Designing a minibinder against a SEL1-like repeat protein

The target is a SEL1-like repeat protein from Butyricicoccus, possibly a single domain of it: MKHINPGEQFRIPMDAVEDDVEKSGNKRLKTIWEKIQQEQDVDAMEYMSLAYIYGNSGLPASLEKGIGFLHLAAQGGCTTAQHYMADCYAYGIGVPQNIGLACRYYRLSTQDSDDELRETARRQLERLQTY

The starting binder is: MREEAKRFVERAREAKNEPRIVLILKMALRYAKRELIEAGEDLDLVEEAEKILRYIRDNPGDYEALVEFIEVIREMVDRYPDALEDIKELVFED

The predicted pose of the binder on its target:
């Protein structure tokens, strides 16, 4: 896996995630987890990240695990996940605030098909570059 | 409906991390938007939710707006239950 930034280190604890999904008793989460493992499905990674960040569907909240899935999707080129990683760095959500990394991720995410996310990324770049 | 929104707001207040809450709302809405686009459905409720989310960003202490946002998400799920089953499960199921 190519690092977008050499100082960035994220690791998904696969055994712990497997255990969380099993203990949840949630069949949808089990299906989502299987898609991640078998197909490297970035939409499934997004679902899992939201489930962990929000802490619902029988899953214990974990910002660390949720951001791990966001990072995995972002490294795979998912522009929506790149936007979310930028938000995490811009506001210190589960990671220490890092304006440089936030801007790098926002710039990557300007290729997203969604007008709302693109415009938000452009506004954030303008704001953050004055720091 | 109001009970579900209250539970969401209570979790947001307990976390005491307003940027995390905005992230969750953005992620949920974007996920729902993608599902509706793929299903070829109308995006009028998505546009309404996007307006509320922009207001929330500028007014983070207005918890009534959080309630309004969740009510719009619930209306989406009620109108398009097959397309939005994942969001229903994620947001409204315990």
């Amino acid at each position: 896996m190519k690092h977008i930034n050499p100082g960035e280190q994220f690791r998904i604890p696969m055994d712990a995630v497997e255990d969380d999904v099993e203990k949840s008793g949630n069949k949808r989460l089990k299906t989502i987890w299987e898609k991640i493992q078998q197909e490297q499905d970035v939409d499934a990674m997004e679902y899992m990240s939201l489930a962990y960040i929000y802490g619902n569907s029988g899953l214990p909240a974990s910002l660390e695990k949720g951001i791990g899935f966001l990072h995995l999707a972002a490294q795979g080129g998912c522009t929506t996940a790149q936007h979310y990683m930028a938000d995490c760095y811009a506001y210190g959500i589960g990671v220490p605030q890092n304006i440089g990394l936030a801007c790098r991720y926002y710039r990557l995410s300007t290729q997203d098909s969604d007008d709302e996310l693109r415009e938000t990324a452009r506004r954030q770049l303008e704001r953050l570059q004055t720091y | 409906m109001r009970e579900e929104a209250k539970r969401f707001v209570e979790r947001a207040r307990e976390a005491k991390n307003e940027p995390r809450i905005v992230l969750i709302l953005k992620m949920a809405l974007r996920y729902a938007k993608r599902e509706l686009i793929e299903a070829g459905e109308d995006l009028d409720l998505v546009e309404e939710a996007e307006k509320i989310l922009r207001y929330i960003r500028d007014n983070p202490g207005d918890y009534e707006a959080l309630v309004e946002f969740i009510e719009v998400i619930r209306e989406m799920v009620d109108r398009y239950p097959d397309a939005l089953e994942d969001i229903k499960e994620l947001v409204f199921e315990d």

Every structure and outcome here is a computer prediction, with nothing measured in a lab.

How would binding shift with Arg20Asn? In the binder's second helix, Arg20 lies against the target's Ile53 and Leu63 and hydrogen-bonds to the Ile53 backbone. Predicted binding hardly moves, so the starting design remains the incumbent, the best so far. The shorter asparagine only grazes this patch, suggesting that the arginine's contacts are dispensable.

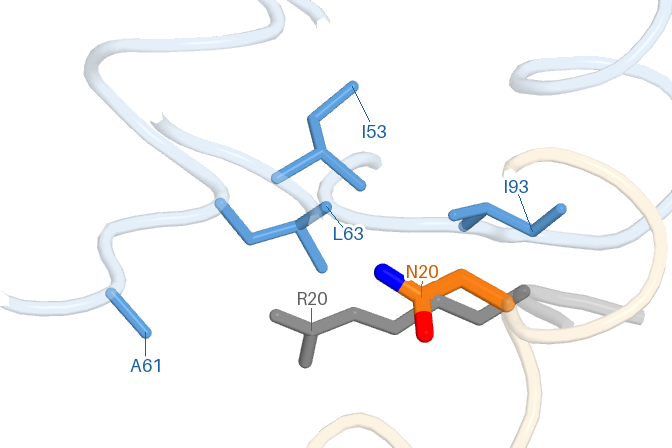
Arg20Asn near Ile53, Leu63 and Ile93, with the old side chain gray, the new one orange and target residues blue. The close-ups each come from a single predicted structure, whose polar contacts are dashed; some don't hold up in repeat predictions, and the text doesn't count them.

Could Arg11Val, Lys33Asn and Asp86Pro weaken the interaction? Arg11 meets the target's Tyr54 and Gly55 backbone, Lys33 pairs with its Asp114, and Asp86 sits against its Arg28 and Tyr47. Yes, predicted binding falls sharply. Val11 and Asn33 hold no lasting contact, and the binder shifts, bringing Pro86 against the target's Tyr54 and Asn56. Lost salt bridges or a proline-distorted fifth helix could each be responsible.

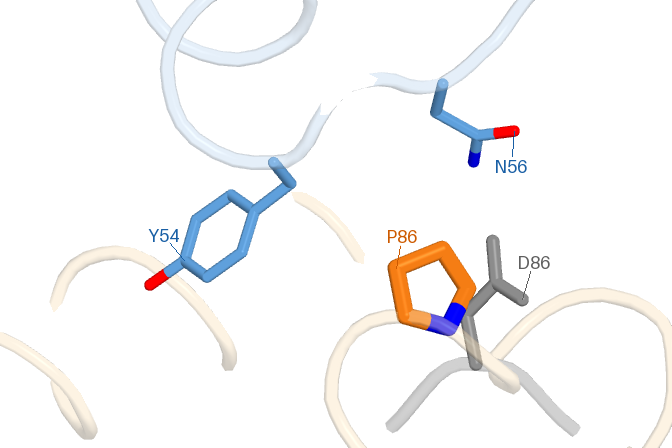
Asp86Pro near target Tyr54 and Asn56, with the old binder laid onto the new pose.

Is the interaction likely to be reinforced by Phe8Arg, Arg30Pro and Glu85Gln? Phe8 rests on the target's Tyr54, while Arg30 and Glu85 form salt bridges with its Asp112 and Arg28, respectively. No, it is predicted to be badly undermined. The mutant finds no reliable placement. Proline in the middle of the second helix is a plausible cause, though it is not tested alone.

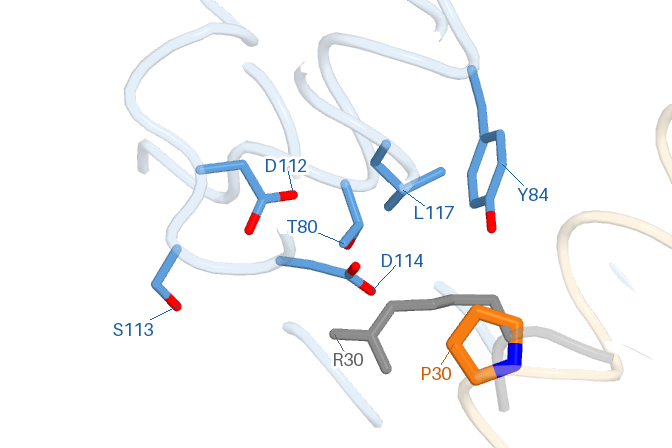
Arg30Pro near target Asp112, Asp114 and Leu117.

Is a mutant with Arg30Phe, Arg34Lys and Val91Leu worth pursuing? Arg30 touches the target's Asp112 and Asp114, Arg34 pairs with its Asp43 and Glu46, and Val91 skims its Tyr54 and Asn56. Yes, it is predicted to bind better, and all three changes are carried forward. Phe30 lies against the target's Asp114, Glu116 and Leu117, Lys34 keeps the salt bridges, and Leu91 settles against Tyr54 with a backbone hydrogen bond. Added nonpolar contact may explain the gain, but no single change can claim it.

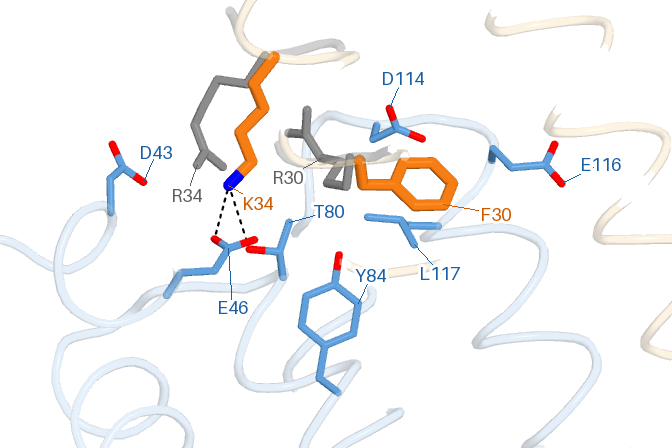
Arg30Phe and Arg34Lys with target Asp43, Glu46, Asp114, Glu116 and Leu117.

Would a mutant with Arg20Trp, Met27Val and Lys34Tyr be preferred over the new incumbent? Arg20 reaches the target's Ile53 and Leu63, Met27 nestles among its Ser49, Leu50, Ile53 and Tyr84, and Lys34 pairs with its Asp43 and Glu46. No, the incumbent is expected to bind far better. No convincing complex emerges. Short, branched valine may fill methionine's pocket poorly, although the added aromatic rings could also interfere.

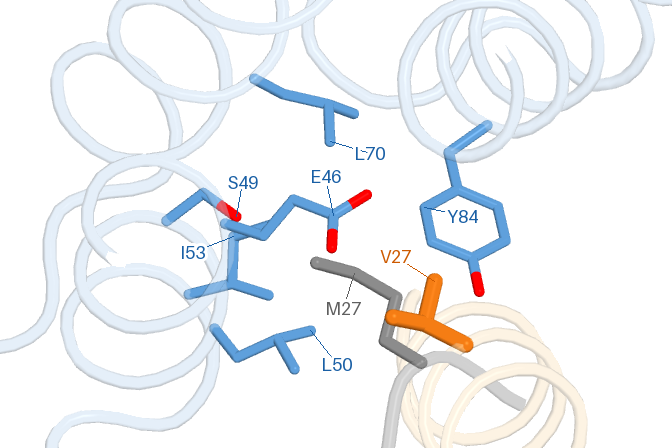
Met27Val among target Ser49, Leu50, Ile53 and Tyr84.

What would Pro81Arg do to binding? Pro81 sits in a binder loop and has no lasting contact with the target. Predicted binding weakens greatly. Arg81 makes no lasting contact either, while the binder's Met27 loses touch with the target's Ile53, and small gains and losses appear elsewhere. The contacts do not explain so large a drop; perhaps proline's rigidity helps position the fifth helix.

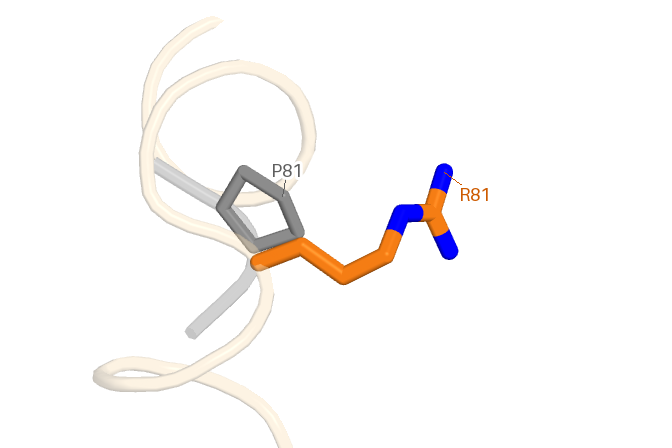
Pro81Arg, with no target residue close enough to be drawn.

Could Asp86Asn, Glu89Ser and Glu93Asp weaken the interaction? Asp86 and Glu89 form salt bridges with the target's Arg28, and Glu93 has a backbone hydrogen bond with its Asn56. Probably not; predicted binding stays similar, and the incumbent stands. Asn86 and Ser89 hydrogen-bond to Arg28 instead, while Asp93 drifts out of contact. Neutral polar groups seem sufficient here, perhaps because the binder's Glu85 still supplies a negative charge.

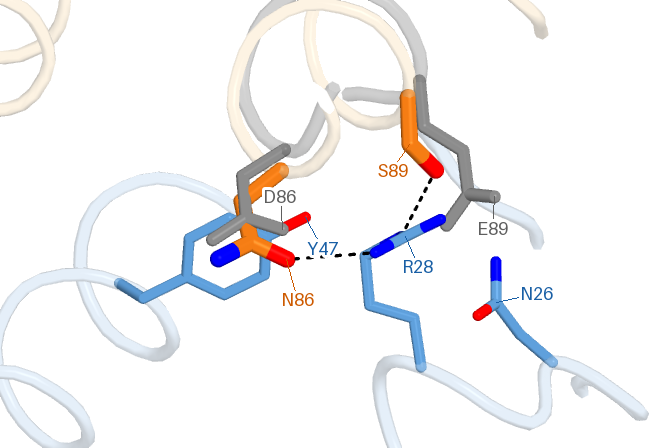
Glu89Ser and Asp86Asn near target Asn26, Arg28 and Tyr47.

Are Glu50Ala, Asp86Met and Asp94Ser likely to reinforce the interaction? Glu50, in the third helix, sits near the target's like-charged Asp114 and Glu116, Asp86 meets its Arg28 and Tyr47, and Asp94 brushes its Asn56. No, the prediction is about level, and the changes are not kept. Ala50 still touches Glu116, Met86 adds contact with the target's Ile32, and Ser94 stays marginal. Relieving repulsion and trading a salt bridge for nonpolar contact may matter little, or may cancel out.

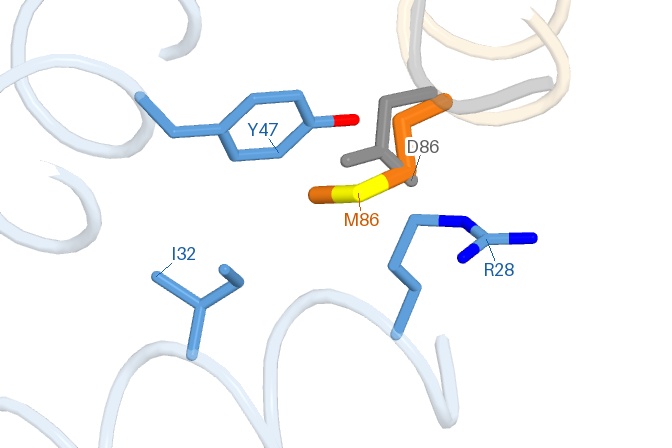
Asp86Met near target Arg28, Ile32 and Tyr47.

Is a mutant with Leu23Asn, Lys33Arg and Glu50Arg worth pursuing? Leu23 lies against the target's Tyr84 and Ile93, Lys33 pairs with its Asp114, and Glu50 adjoins its Glu116. No, it is predicted to bind far worse. Arg33 keeps its salt bridge and Arg50 gains one with Glu116, but Asn23 scarcely reaches the target, and neighboring binder residues lose contacts. Favorable charges apparently cannot rescue the mutant, whose likeliest weakness is a polar residue on a hydrophobic patch.

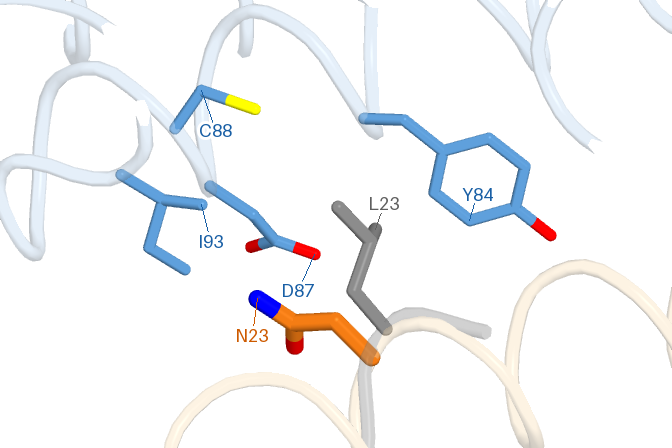
Leu23Asn near target Tyr84, Asp87 and Ile93.

Would Lys34Ala be preferred over the incumbent? Lys34 forms salt bridges with the target's Asp43 and Glu46. No, neither is predicted to bind better, so lysine stays. Alanine gives up those contacts at no evident cost, perhaps because charge pairs exposed to water contribute little.

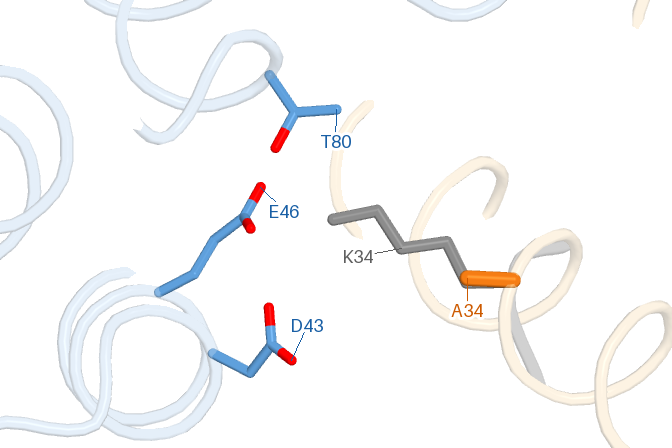
Lys34Ala near target Asp43, Glu46 and Thr80.

How would binding shift with Lys26Asn? Lys26 lies along the target's His83 and Tyr84, hydrogen-bonding to His83 and pairing with Asp87. It would likely weaken. Asparagine makes only glancing contact with these residues. Unlike Lys34, this lysine appears to matter, probably because its long chain covers aromatic surface while delivering a charge to Asp87.

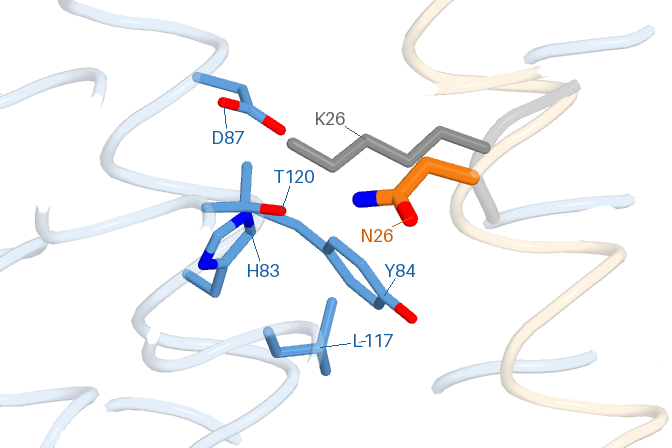
Lys26Asn near target His83, Tyr84 and Asp87.

Could Glu89Gly weaken the interaction? Glu89, in the fifth helix, rests against the target's Arg28 and forms a salt bridge with it. That is unlikely; predicted binding is similar, and the incumbent remains. Glycine leaves Arg28 and makes a backbone hydrogen bond with the target's Ser57. Together with the earlier serine, this suggests that position 89 needs no charge.

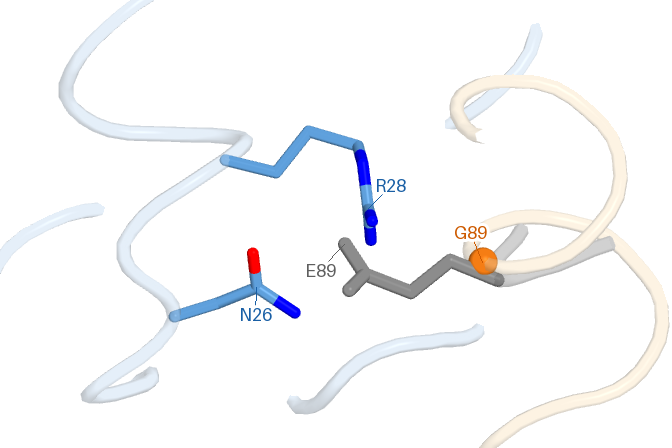
Glu89Gly near target Asn26 and Arg28.

Is the interaction likely to be reinforced by Glu93Asn? Glu93, in the binder's tail, has a backbone hydrogen bond with the target's Asn56. No, it is likely left as is, and the change is not kept. Asn93 only brushes Asn56, and the binder's Glu89 lets go of the target's Arg28. Both contacts therefore look optional.

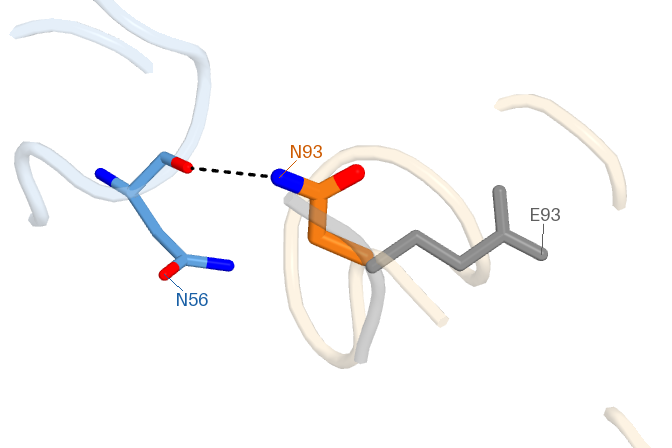
Glu93Asn beside target Asn56.

Is a mutant with Leu23Phe, Glu85Asp and Asp86Ser worth pursuing? Leu23 touches the target's Tyr84 and Ile93, while Glu85 and Asp86 both pair with its Arg28. No, its predicted binding is much poorer. No dependable arrangement of the two proteins is found. Since position 86 has tolerated other neutral residues, suspicion falls more on crowding by Phe23 or the shorter reach of Asp85.

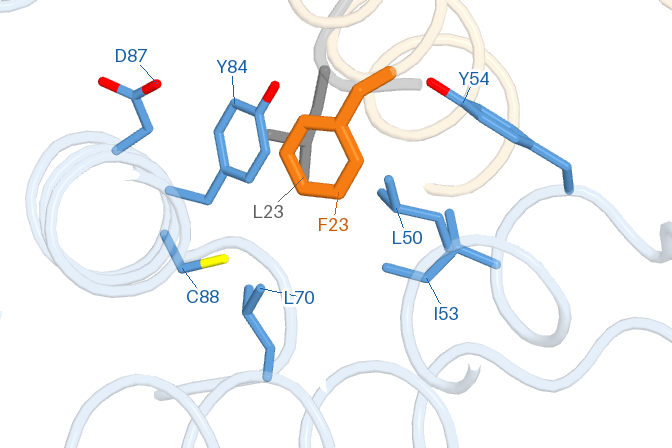
Leu23Phe near target Ile53, Tyr84 and Cys88.

Would Leu90Arg be preferred over the incumbent? Leu90, in the fifth helix, sits against the target's Tyr47, Leu50 and Ala51, with a backbone hydrogen bond to Asn56. No, the incumbent is predicted to bind far better. This change alone leaves the binder without a credible docking position, most likely because it forces a long, charged side chain into a hydrophobic site.

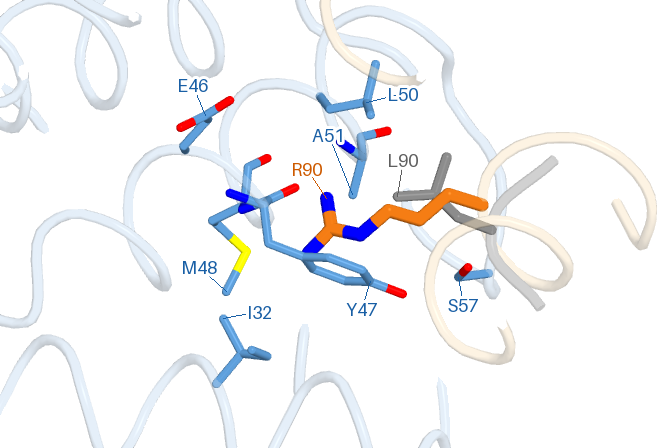
Leu90Arg near target Tyr47, Leu50 and Ala51, with the mutant laid onto the earlier design's pose.

How would binding respond to Pro19Phe, Met27Phe and Glu50Tyr? Pro19 touches the target's Tyr91 and Ile93, Met27 fills the pocket by its Leu50, Ile53 and Tyr84, and Glu50 adjoins its Glu116. It would likely weaken a great deal. Phe19 keeps only Tyr91, Phe27 exchanges Ile53 for the target's Glu46 and Leu70, and Tyr50 hydrogen-bonds to its Asp114. The new contacts do not explain the loss, though rigid rings may fit less well than the residues they replace.

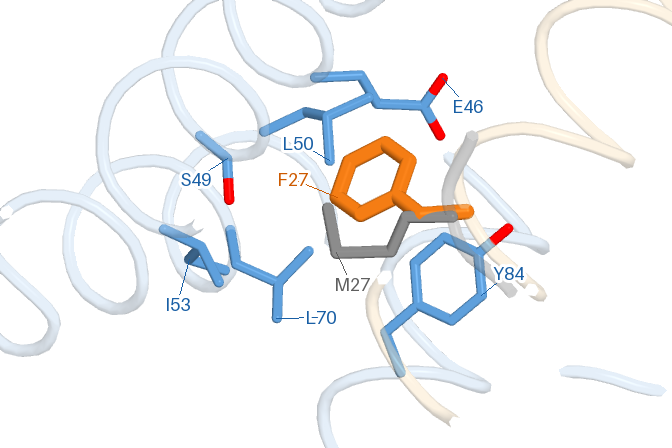
Met27Phe among target Glu46, Leu50, Ile53, Leu70 and Tyr84.

Could Leu23Glu, Ile24Leu and Leu91Phe weaken the interaction? Leu23 meets the target's Tyr84 and Ile93, Ile24 its Leu50, Ile53 and Tyr54, and Leu91 its Tyr54. Yes, the predicted loss is large. The mutant cannot be placed with any certainty. Glu23 would put a negative charge on a hydrophobic patch near the target's Asp87, a plausible cause, although the other changes may contribute.

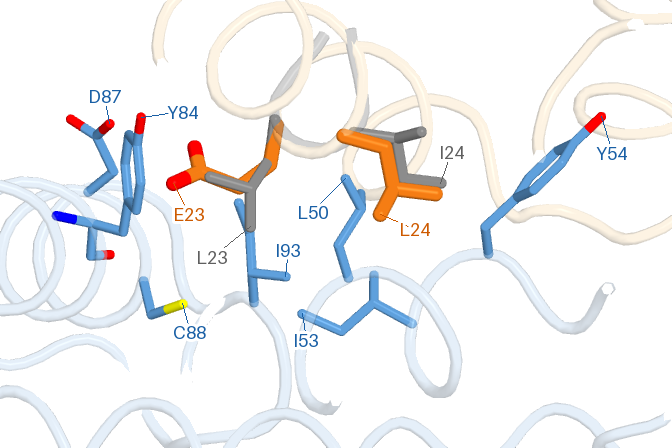
Leu23Glu and Ile24Leu near target Ile53, Tyr54, Tyr84 and Asp87, with the mutant laid onto the earlier design's pose.

Is the interaction likely to be reinforced by Lys16Tyr? Lys16, in the loop before the second helix, has no lasting contact with the target. Yes, predicted binding improves, and the change is kept. Tyr16 lies against the target's Tyr54 and hydrogen-bonds to its backbone, while the binder's Arg20 regains contact with Ile53. Tyrosine probably suits this spot by offering both a ring and a hydrogen-bonding group.

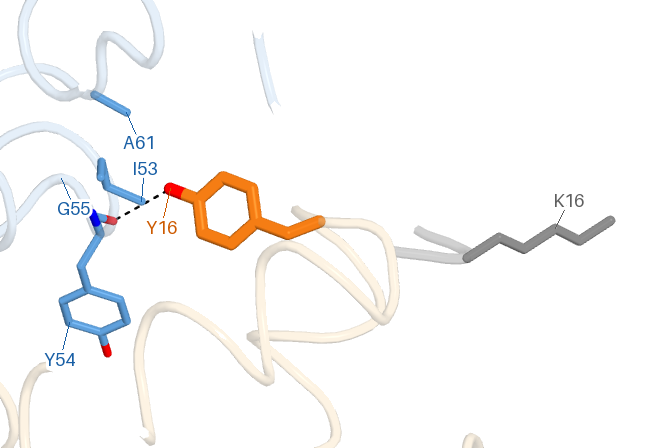
Lys16Tyr near target Ile53, Tyr54 and Gly55, with the old binder laid onto the new pose.

The best design overall carries Lys16Tyr, Arg30Phe, Arg34Lys and Val91Leu, and is predicted to bind far better than the start: MREEAKRFVERAREAYNEPRIVLILKMALFYAKKELIEAGEDLDLVEEAEKILRYIRDNPGDYEALVEFIEVIREMVDRYPDALEDIKELLFED

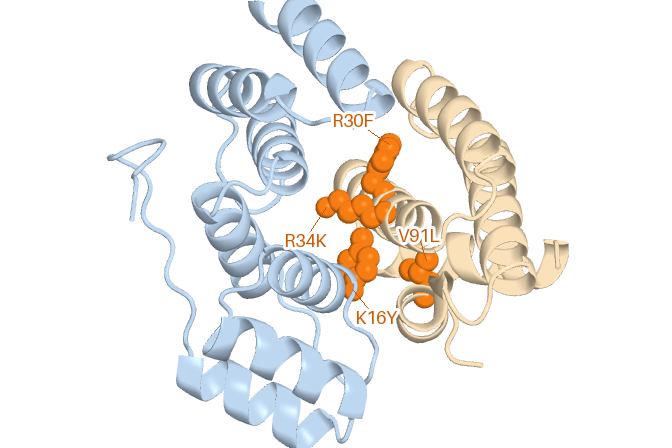
The final complex, with the target pale blue, the binder pale orange and side chains that differ from the start as orange spheres.

For this target, the predictions favor well-fitted nonpolar contact from the binder's second and fifth helices. Single changes support leucine at 90 against the target's Tyr47, Leu50 and Ala51, a long, positive side chain at 26 reaching its His83, Tyr84 and Asp87, and tyrosine at 16 against its Tyr54. Grouped changes point less firmly to Leu23 and Met27 beside the target's Tyr84, and to Phe30 and Leu91 near its Leu117 and Tyr54, respectively.

Binder positions 20, 34, 50, 86, 89, 93 and 94 each accept some substitution with little predicted effect, so their polar contacts appear secondary. The predictions argue against arginine at 90, shortening Lys26, and replacing Pro81 with arginine, even though that loop lies off the interface. More tentatively, they discourage prolines within the contacting helices, polar or bulkier residues at 23, and valine or phenylalanine at 27.